# Reading a nanobody interface one mutation at a time

The starting design was a 124-residue nanobody (VHH) against gamma-L-glutamyl-butirosin B gamma-glutamyl cyclotransferase from Bacillota. However plausible they look, all structures and binding effects here were computed, not measured.

Target sequence: MNKKINVFVYGSLREGFFNYDKYLKGKVISIKPSKIHNMVIYHMPYKGYPALLKGTGTVYGEIMEINPEIYDETMKAMDEMEGFISENNPQNEYEKKLLKVEHLDDKKTEQCYVYFYNKHIDPNFSNKAVLISHGDWVNHMCESEKTSKI

Starting binder: QVQLVESGGGLVQPGGSLRLSCAASGFTFSGFGMNWVRQPPGKGLEWVSGISKRSLATTYADSVEGRFTIIRDNDKKMVYLQMTSLKTEDTAVYYCAREIFRGARDWEDVLSVEGQGTQVTVSS

Predicted complex (target, then binder):
Amino acid sequence: MNKKINVFVYGSLREGFFNYDKYLKGKVISIKPSKIHNMVIYHMPYKGYPALLKGTGTVYGEIMEINPEIYDETMKAMDEMEGFISENNPQNEYEKKLLKVEHLDDKKTEQCYVYFYNKHIDPNFSNKAVLISHGDWVNHMCESEKTSKI
Amino acid sequence: QVQLVESGGGLVQPGGSLRLSCAASGFTFSGFGMNWVRQPPGKGLEWVSGISKRSLATTYADSVEGRFTIIRDNDKKMVYLQMTSLKTEDTAVYYCAREIFRGARDWEDVLSVEGQGTQVTVSS
Repeated sequence: MNKKINVFVYGSLREGFFNYDKYLKGKVISIKPSKIHNMVIYHMPYKGYPALLKGTGTVYGEIMEINPEIYDETMKAMDEMEGFISENNPQNEYEKKLLKVEHLDDKKTEQCYVYFYNKHIDPNFSNKAVLISHGDWVNHMCESEKTSKI
Repeated sequence: QVQLVESGGGLVQPGGSLRLSCAASGFTFSGFGMNWVRQPPGKGLEWVSGISKRSLATTYADSVEGRFTIIRDNDKKMVYLQMTSLKTEDTAVYYCAREIFRGARDWEDVLSVEGQGTQVTVSS
């Protein structure tokens, strides 16, 4: 009852990104560097944000512990941003799933909400999405910025 | 196709109020986060405020927090900026912008500015 389920973020909601400032800044009580196994992450250049899918890799991110007093409203706003309408809704852009996530520092695991991409409603995914082989959106976005400079 | 038309600007004294409007067309308005950015005289664009698809999240630059309120009406495809306690530093051309590349780090890469803007001048 008192403990809320944390959220694993791997893309636009990570610290240092516009959406972190919009949805999470001032609303989290801890941030823990973490990873999720048996997943892959794609860049969707035609949308400008990442897709998390099941696969054979490891994806890096952060576990966000949301202030319990504002948990429900914070989660509702994140669900809106991710296009999660309701459980099992075929129009969900992302599915909110409860998945095991590993802490980078102590290797302990916990169950977190994770936004998992619904590629089946995206006709552009198979032709336009680009695998991020190292599994880290932050490094991917940094690499893109550096290649535009000498 | 995509149009964002800003209006409601004008000349106002310090301490005054204005309400800016942005009429959107040519895209699924309810599918995008919306923002206001401004360009002060002789300077670059600066981000002012943002609102999520269904108004569940609003954000403000520190310089306008507590004075400006962003509002959207998805049925009318409108975004508003209610400005109060205006200062001379708020003088700028104001643009509304939609969030296109929301996975980017900085707002300059997230937002698409597509309209002509509306001039706000705060002067005694």

Numbering runs sequentially along each chain and follows no antibody scheme.

The binder sat on the target mainly through two loops. Around its second hypervariable loop, CDR2, residues I51 to T59 met the target's helical residues K22, Y23, K76, A77 and E80. In the long third loop, CDR3, R102 lay against target Y49 and M81, while the backbone hydrogen-bonded to target F18, G48 and W137. Binder E99, W107 and V110 gathered around target F18, and E99 also formed a salt bridge with target K22.

Each design was made from, and compared with, the best one so far, called the reference.

## 1. R54G

Predicted affinity for the R54G variant rose sharply. The arginine had rested against target E80 and formed a salt bridge with it. Glycine kept only the backbone hydrogen bond to E80, and binder R102 lost its backbone bond to target N19.

Lost contacts do not explain a gain. Glycine tolerates backbone angles that other residues find costly, so it may have relaxed the CDR2 turn. This design became the reference.

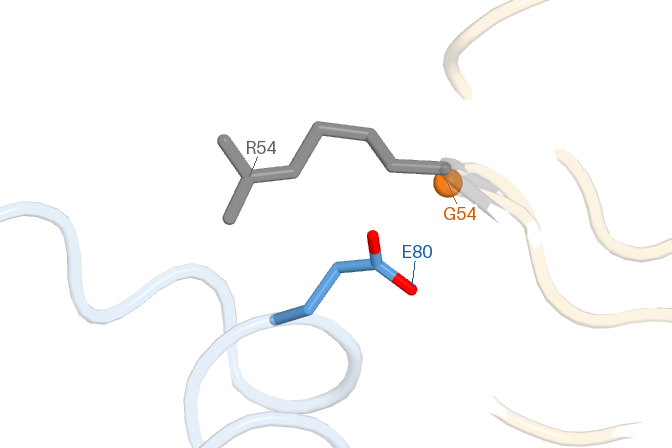
R54G beside target E80, with the old side chain in gray, the new residue in orange and the target in blue. Dashes in these pictures mark polar contacts in a single prediction; the discussion ignores those that don't recur across predictions.

## 2. R102G

For R102G, predicted binding moved downward. Arginine had lain along target Y49 and M81 and hydrogen-bonded to the M81 backbone. Glycine gave these up while recovering the backbone bond to target N19, and binder I51 lost its backbone bond to target K22. Arginine's long stem and polar tip probably supplied more than the backbone could replace, and it was retained.

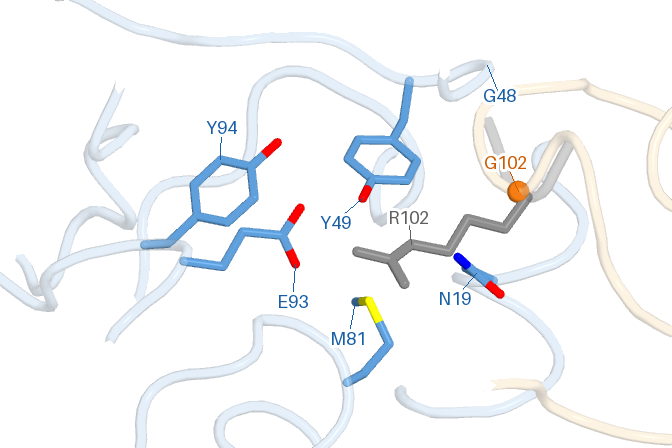
R102G among target N19, G48, Y49, M81, E93 and Y94.

## 3. I100W

After I100W, the binder showed a large loss in predicted affinity relative to the reference. Both side chains only grazed target K47, and the backbone bond from binder I51 to target K22 disappeared. The bulky indole gained no contact and may have disturbed the shape of CDR3. Isoleucine stayed.

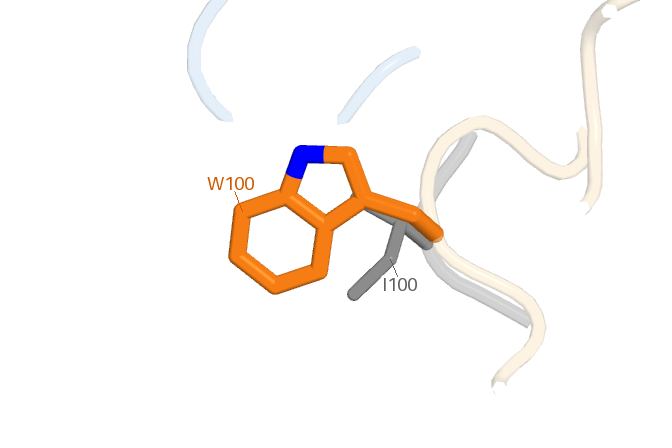
I100W, with no target residue near enough to be drawn.

## 4. L56S

The L56S variant behaved as a poorer binder in the predictions. Leucine had covered K76, A77 and E80 on a target helix. Serine still touched A77 and added a hydrogen bond to E80, but that apparently did not repay the lost nonpolar coverage. The reference was unchanged.

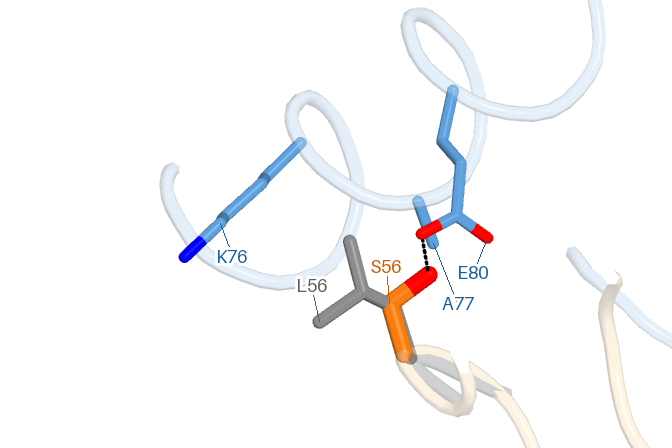
L56S against target K76, A77 and E80.

## 5. E108R

With E108R, interaction with the target was predicted to be more favourable. Neither residue made a lasting target contact, but binder A104 gained a backbone-to-backbone hydrogen bond with target F18. Reversing the charge may have shifted the loop or improved longer-range electrostatics. E108R joined R54G in the new reference.

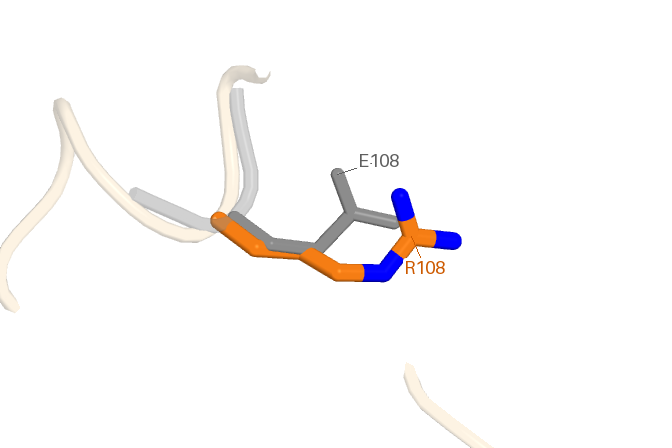
E108R, with no target residue within drawing distance.

## 6. F32Y

F32Y gave a design predicted to bind about as tightly as the reference. Neither ring held a steady contact with the target, so the added hydroxyl presumably had little to act on. The mutation was not carried forward.

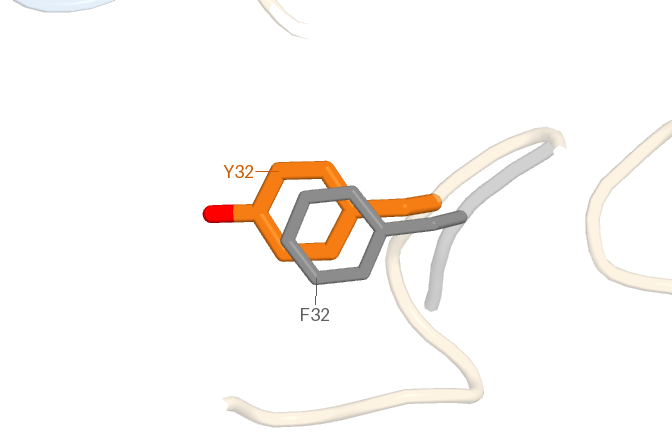
F32Y, with no target residue close enough to appear.

## 7. G103K

Computed affinity for the G103K variant fell steeply. Glycine had made backbone hydrogen bonds to target G48 and W137, whereas the lysine design could not be placed reliably on the target. A backbone held that close probably leaves little room for a side chain, though the uncertain pose cannot confirm a clash. Glycine was kept.

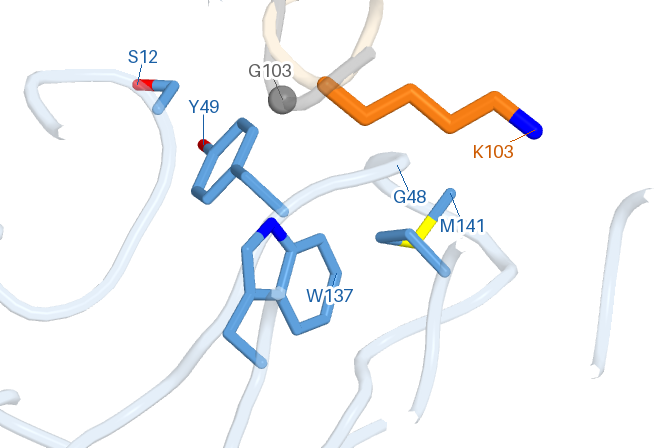
G103K with target S12, G48, Y49, W137 and M141.

## 8. V110Y

For V110Y, the direction of predicted binding was strongly downward. Like valine, tyrosine lay against target F18, and it also touched and hydrogen-bonded to target N19. Binder W47 gained contact with F18 as well.

However, binder E99 lost its packing against target F18, and binder A104 lost its backbone bond to that residue. The larger ring seems to have bought new contacts by upsetting a better arrangement, and valine stayed.

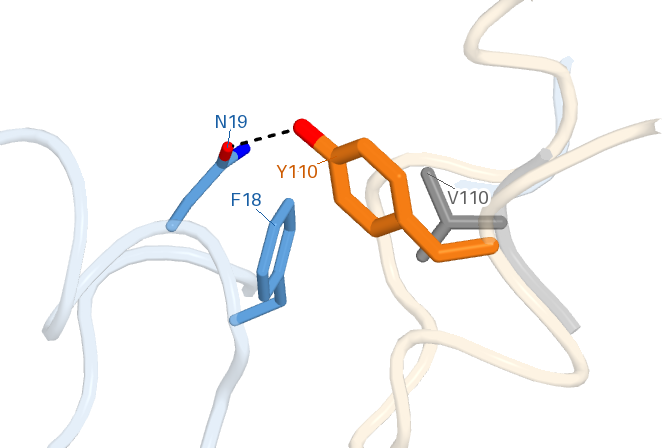
V110Y beside target F18 and N19.

## 9. I51L

After I51L, the binder was expected to have lower affinity than the reference. Isoleucine only brushed target K22 in this reference, and leucine did the same, so the contacts leave the loss unexplained. Moving the side chain's branch point may have altered packing beneath CDR2. The mutation was dropped.

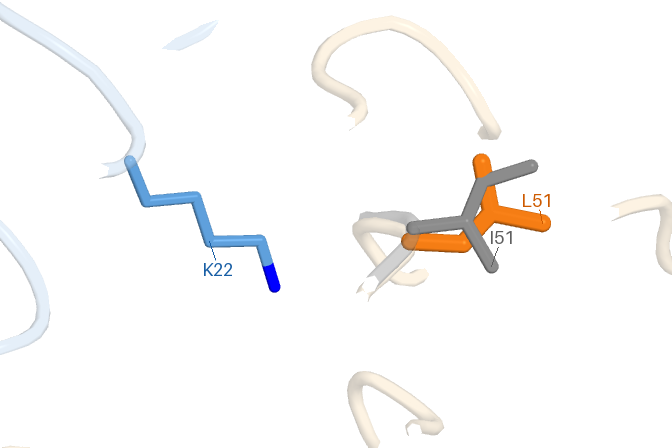
I51L near target K22.

## 10. G103L

The G103L variant was modelled as a severely compromised binder. No dependable pose emerged, leaving no evidence that glycine's backbone bonds to target G48 and W137 survived. Since neutral leucine fared like charged lysine, bulk or backbone geometry is a likelier cause than charge. Glycine again remained.

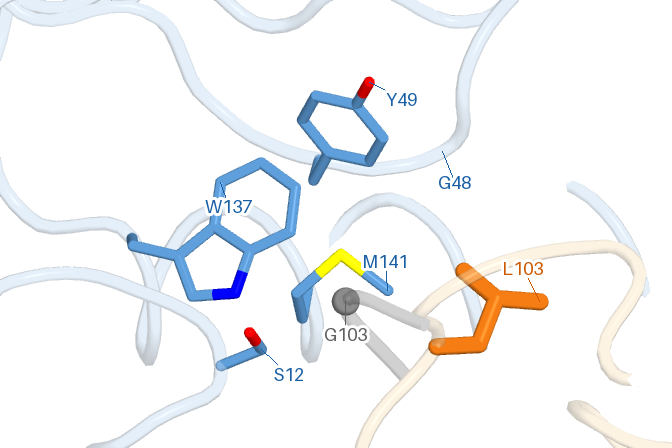
G103L with target S12, G48, Y49, W137 and M141.

## 11. L111W

With L111W, the computed interaction was heavily disfavoured. Leucine had made only glancing contact with target F18, and the tryptophan design had no trustworthy placement. The larger ring may have crowded the binder residues around target F18, but no contacts were available to check this. The reference stood.

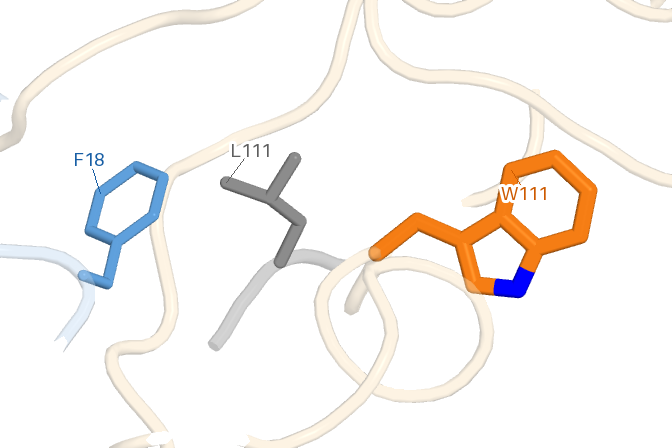
L111W near target F18, with the variant laid onto the earlier design's pose.

## 12. I51M

I51M produced a looser predicted binder than the reference. Methionine, like isoleucine, scarcely reached target K22. With leucine also losing ground, hydrophobicity alone seems insufficient here, and isoleucine's branch close to the backbone may help support the loop. Isoleucine was retained.

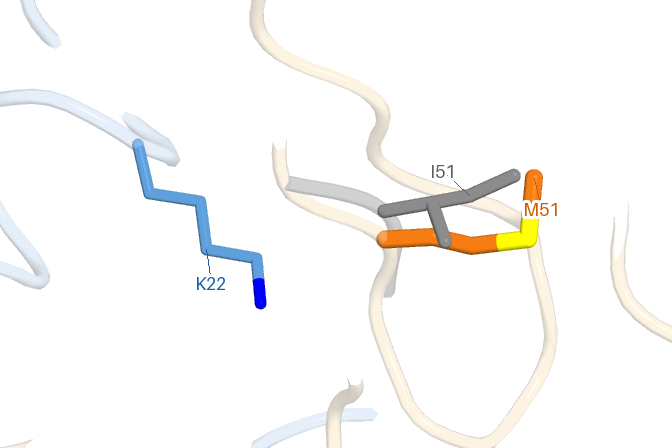
I51M near target K22.

## 13. N35L

Predicted affinity for the N35L variant dropped greatly. Asparagine had hardly met target F18, while leucine packed against it, but binder F101 lost its packing on target G48. Replacing a small polar residue beneath the loops may have displaced CDR3, outweighing the new hydrophobic contact. Asparagine stayed.

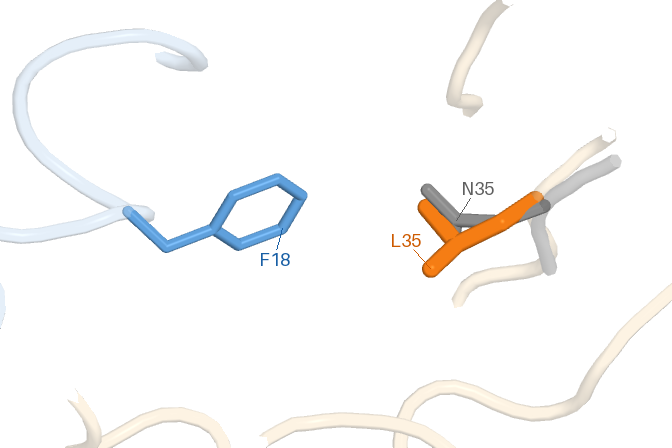
N35L beside target F18.

## 14. A104G

For A104G, modelled binding went down. Glycine preserved alanine's backbone bond to target F18, and binder R102 even gained a salt bridge with target E93. These contacts do not account for the decline. One possibility is that a more flexible loop cost more to order on binding. Alanine was kept.

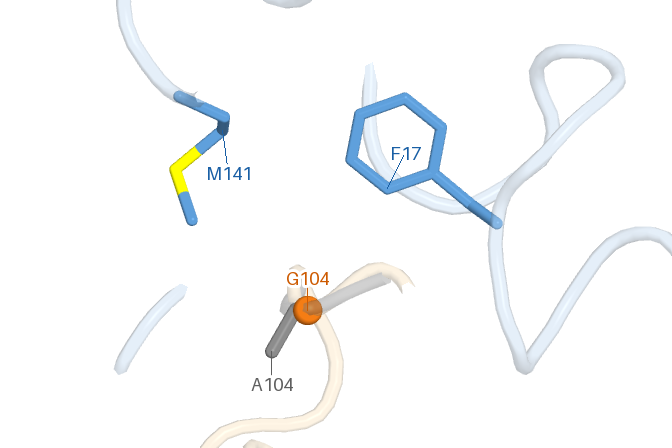
A104G with target F17 and M141.

## 15. F101N

After F101N, the binder showed a gain in predicted affinity over the reference. Phenylalanine had rested on target G48, which asparagine only skimmed, so added contact was not the explanation. A smaller, polar side chain may sit more comfortably beside this target loop. The mutation was carried forward.

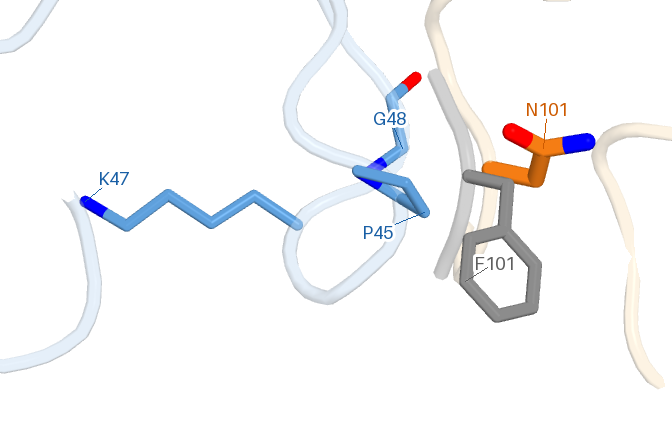
F101N near target P45, K47 and G48.

## The resulting design

The best design in the series combined R54G, E108R and F101N. Its predicted binding ranked far above that of the start, and its interface was modelled with confidence.

Final binder: QVQLVESGGGLVQPGGSLRLSCAASGFTFSGFGMNWVRQPPGKGLEWVSGISKGSLATTYADSVEGRFTIIRDNDKKMVYLQMTSLKTEDTAVYYCAREINRGARDWRDVLSVEGQGTQVTVSS

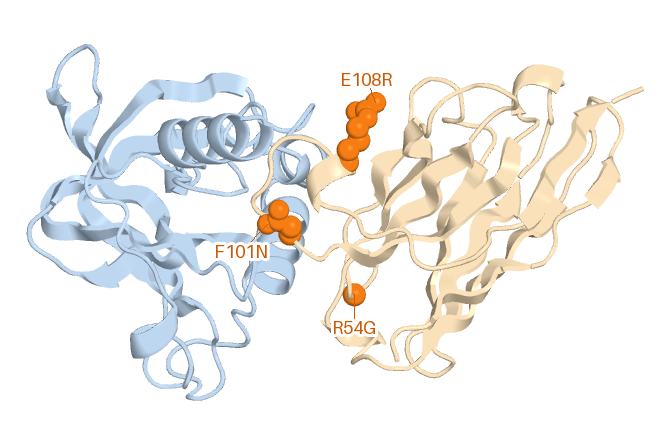
The whole final complex, with the target in pale blue, the binder in pale orange and the R54G, F101N and E108R sites as orange spheres.

## What this target wants from a binder

On the target helix carrying K76, A77 and E80, the predictions favour a closely fitted CDR2. Binder S52, K53 and G54 hydrogen-bonded to target E80, with glycine preferred to arginine at 54 and nonpolar leucine to serine at 56.

In CDR3, they favour arginine at 102 against target Y49 and M81, and glycine at 103 for backbone bonds to target G48 and W137. Target F18 was the other focus, bonded to the backbones of binder A104 and R105 and surrounded by binder E99, W107 and a compact V110, with E99 also pairing with target K22. Among binder positions with little direct contact, the predictions prefer isoleucine at 51, asparagine at 101 and arginine at 108.

They argue against bulky replacements at binder positions 100, 103, 110 and 111, leucine at 35, and glycine at 102 or 104. Extra contacts alone were a poor guide, and the predictions appear to favour side chains that let both loops keep their close backbone fit to the target.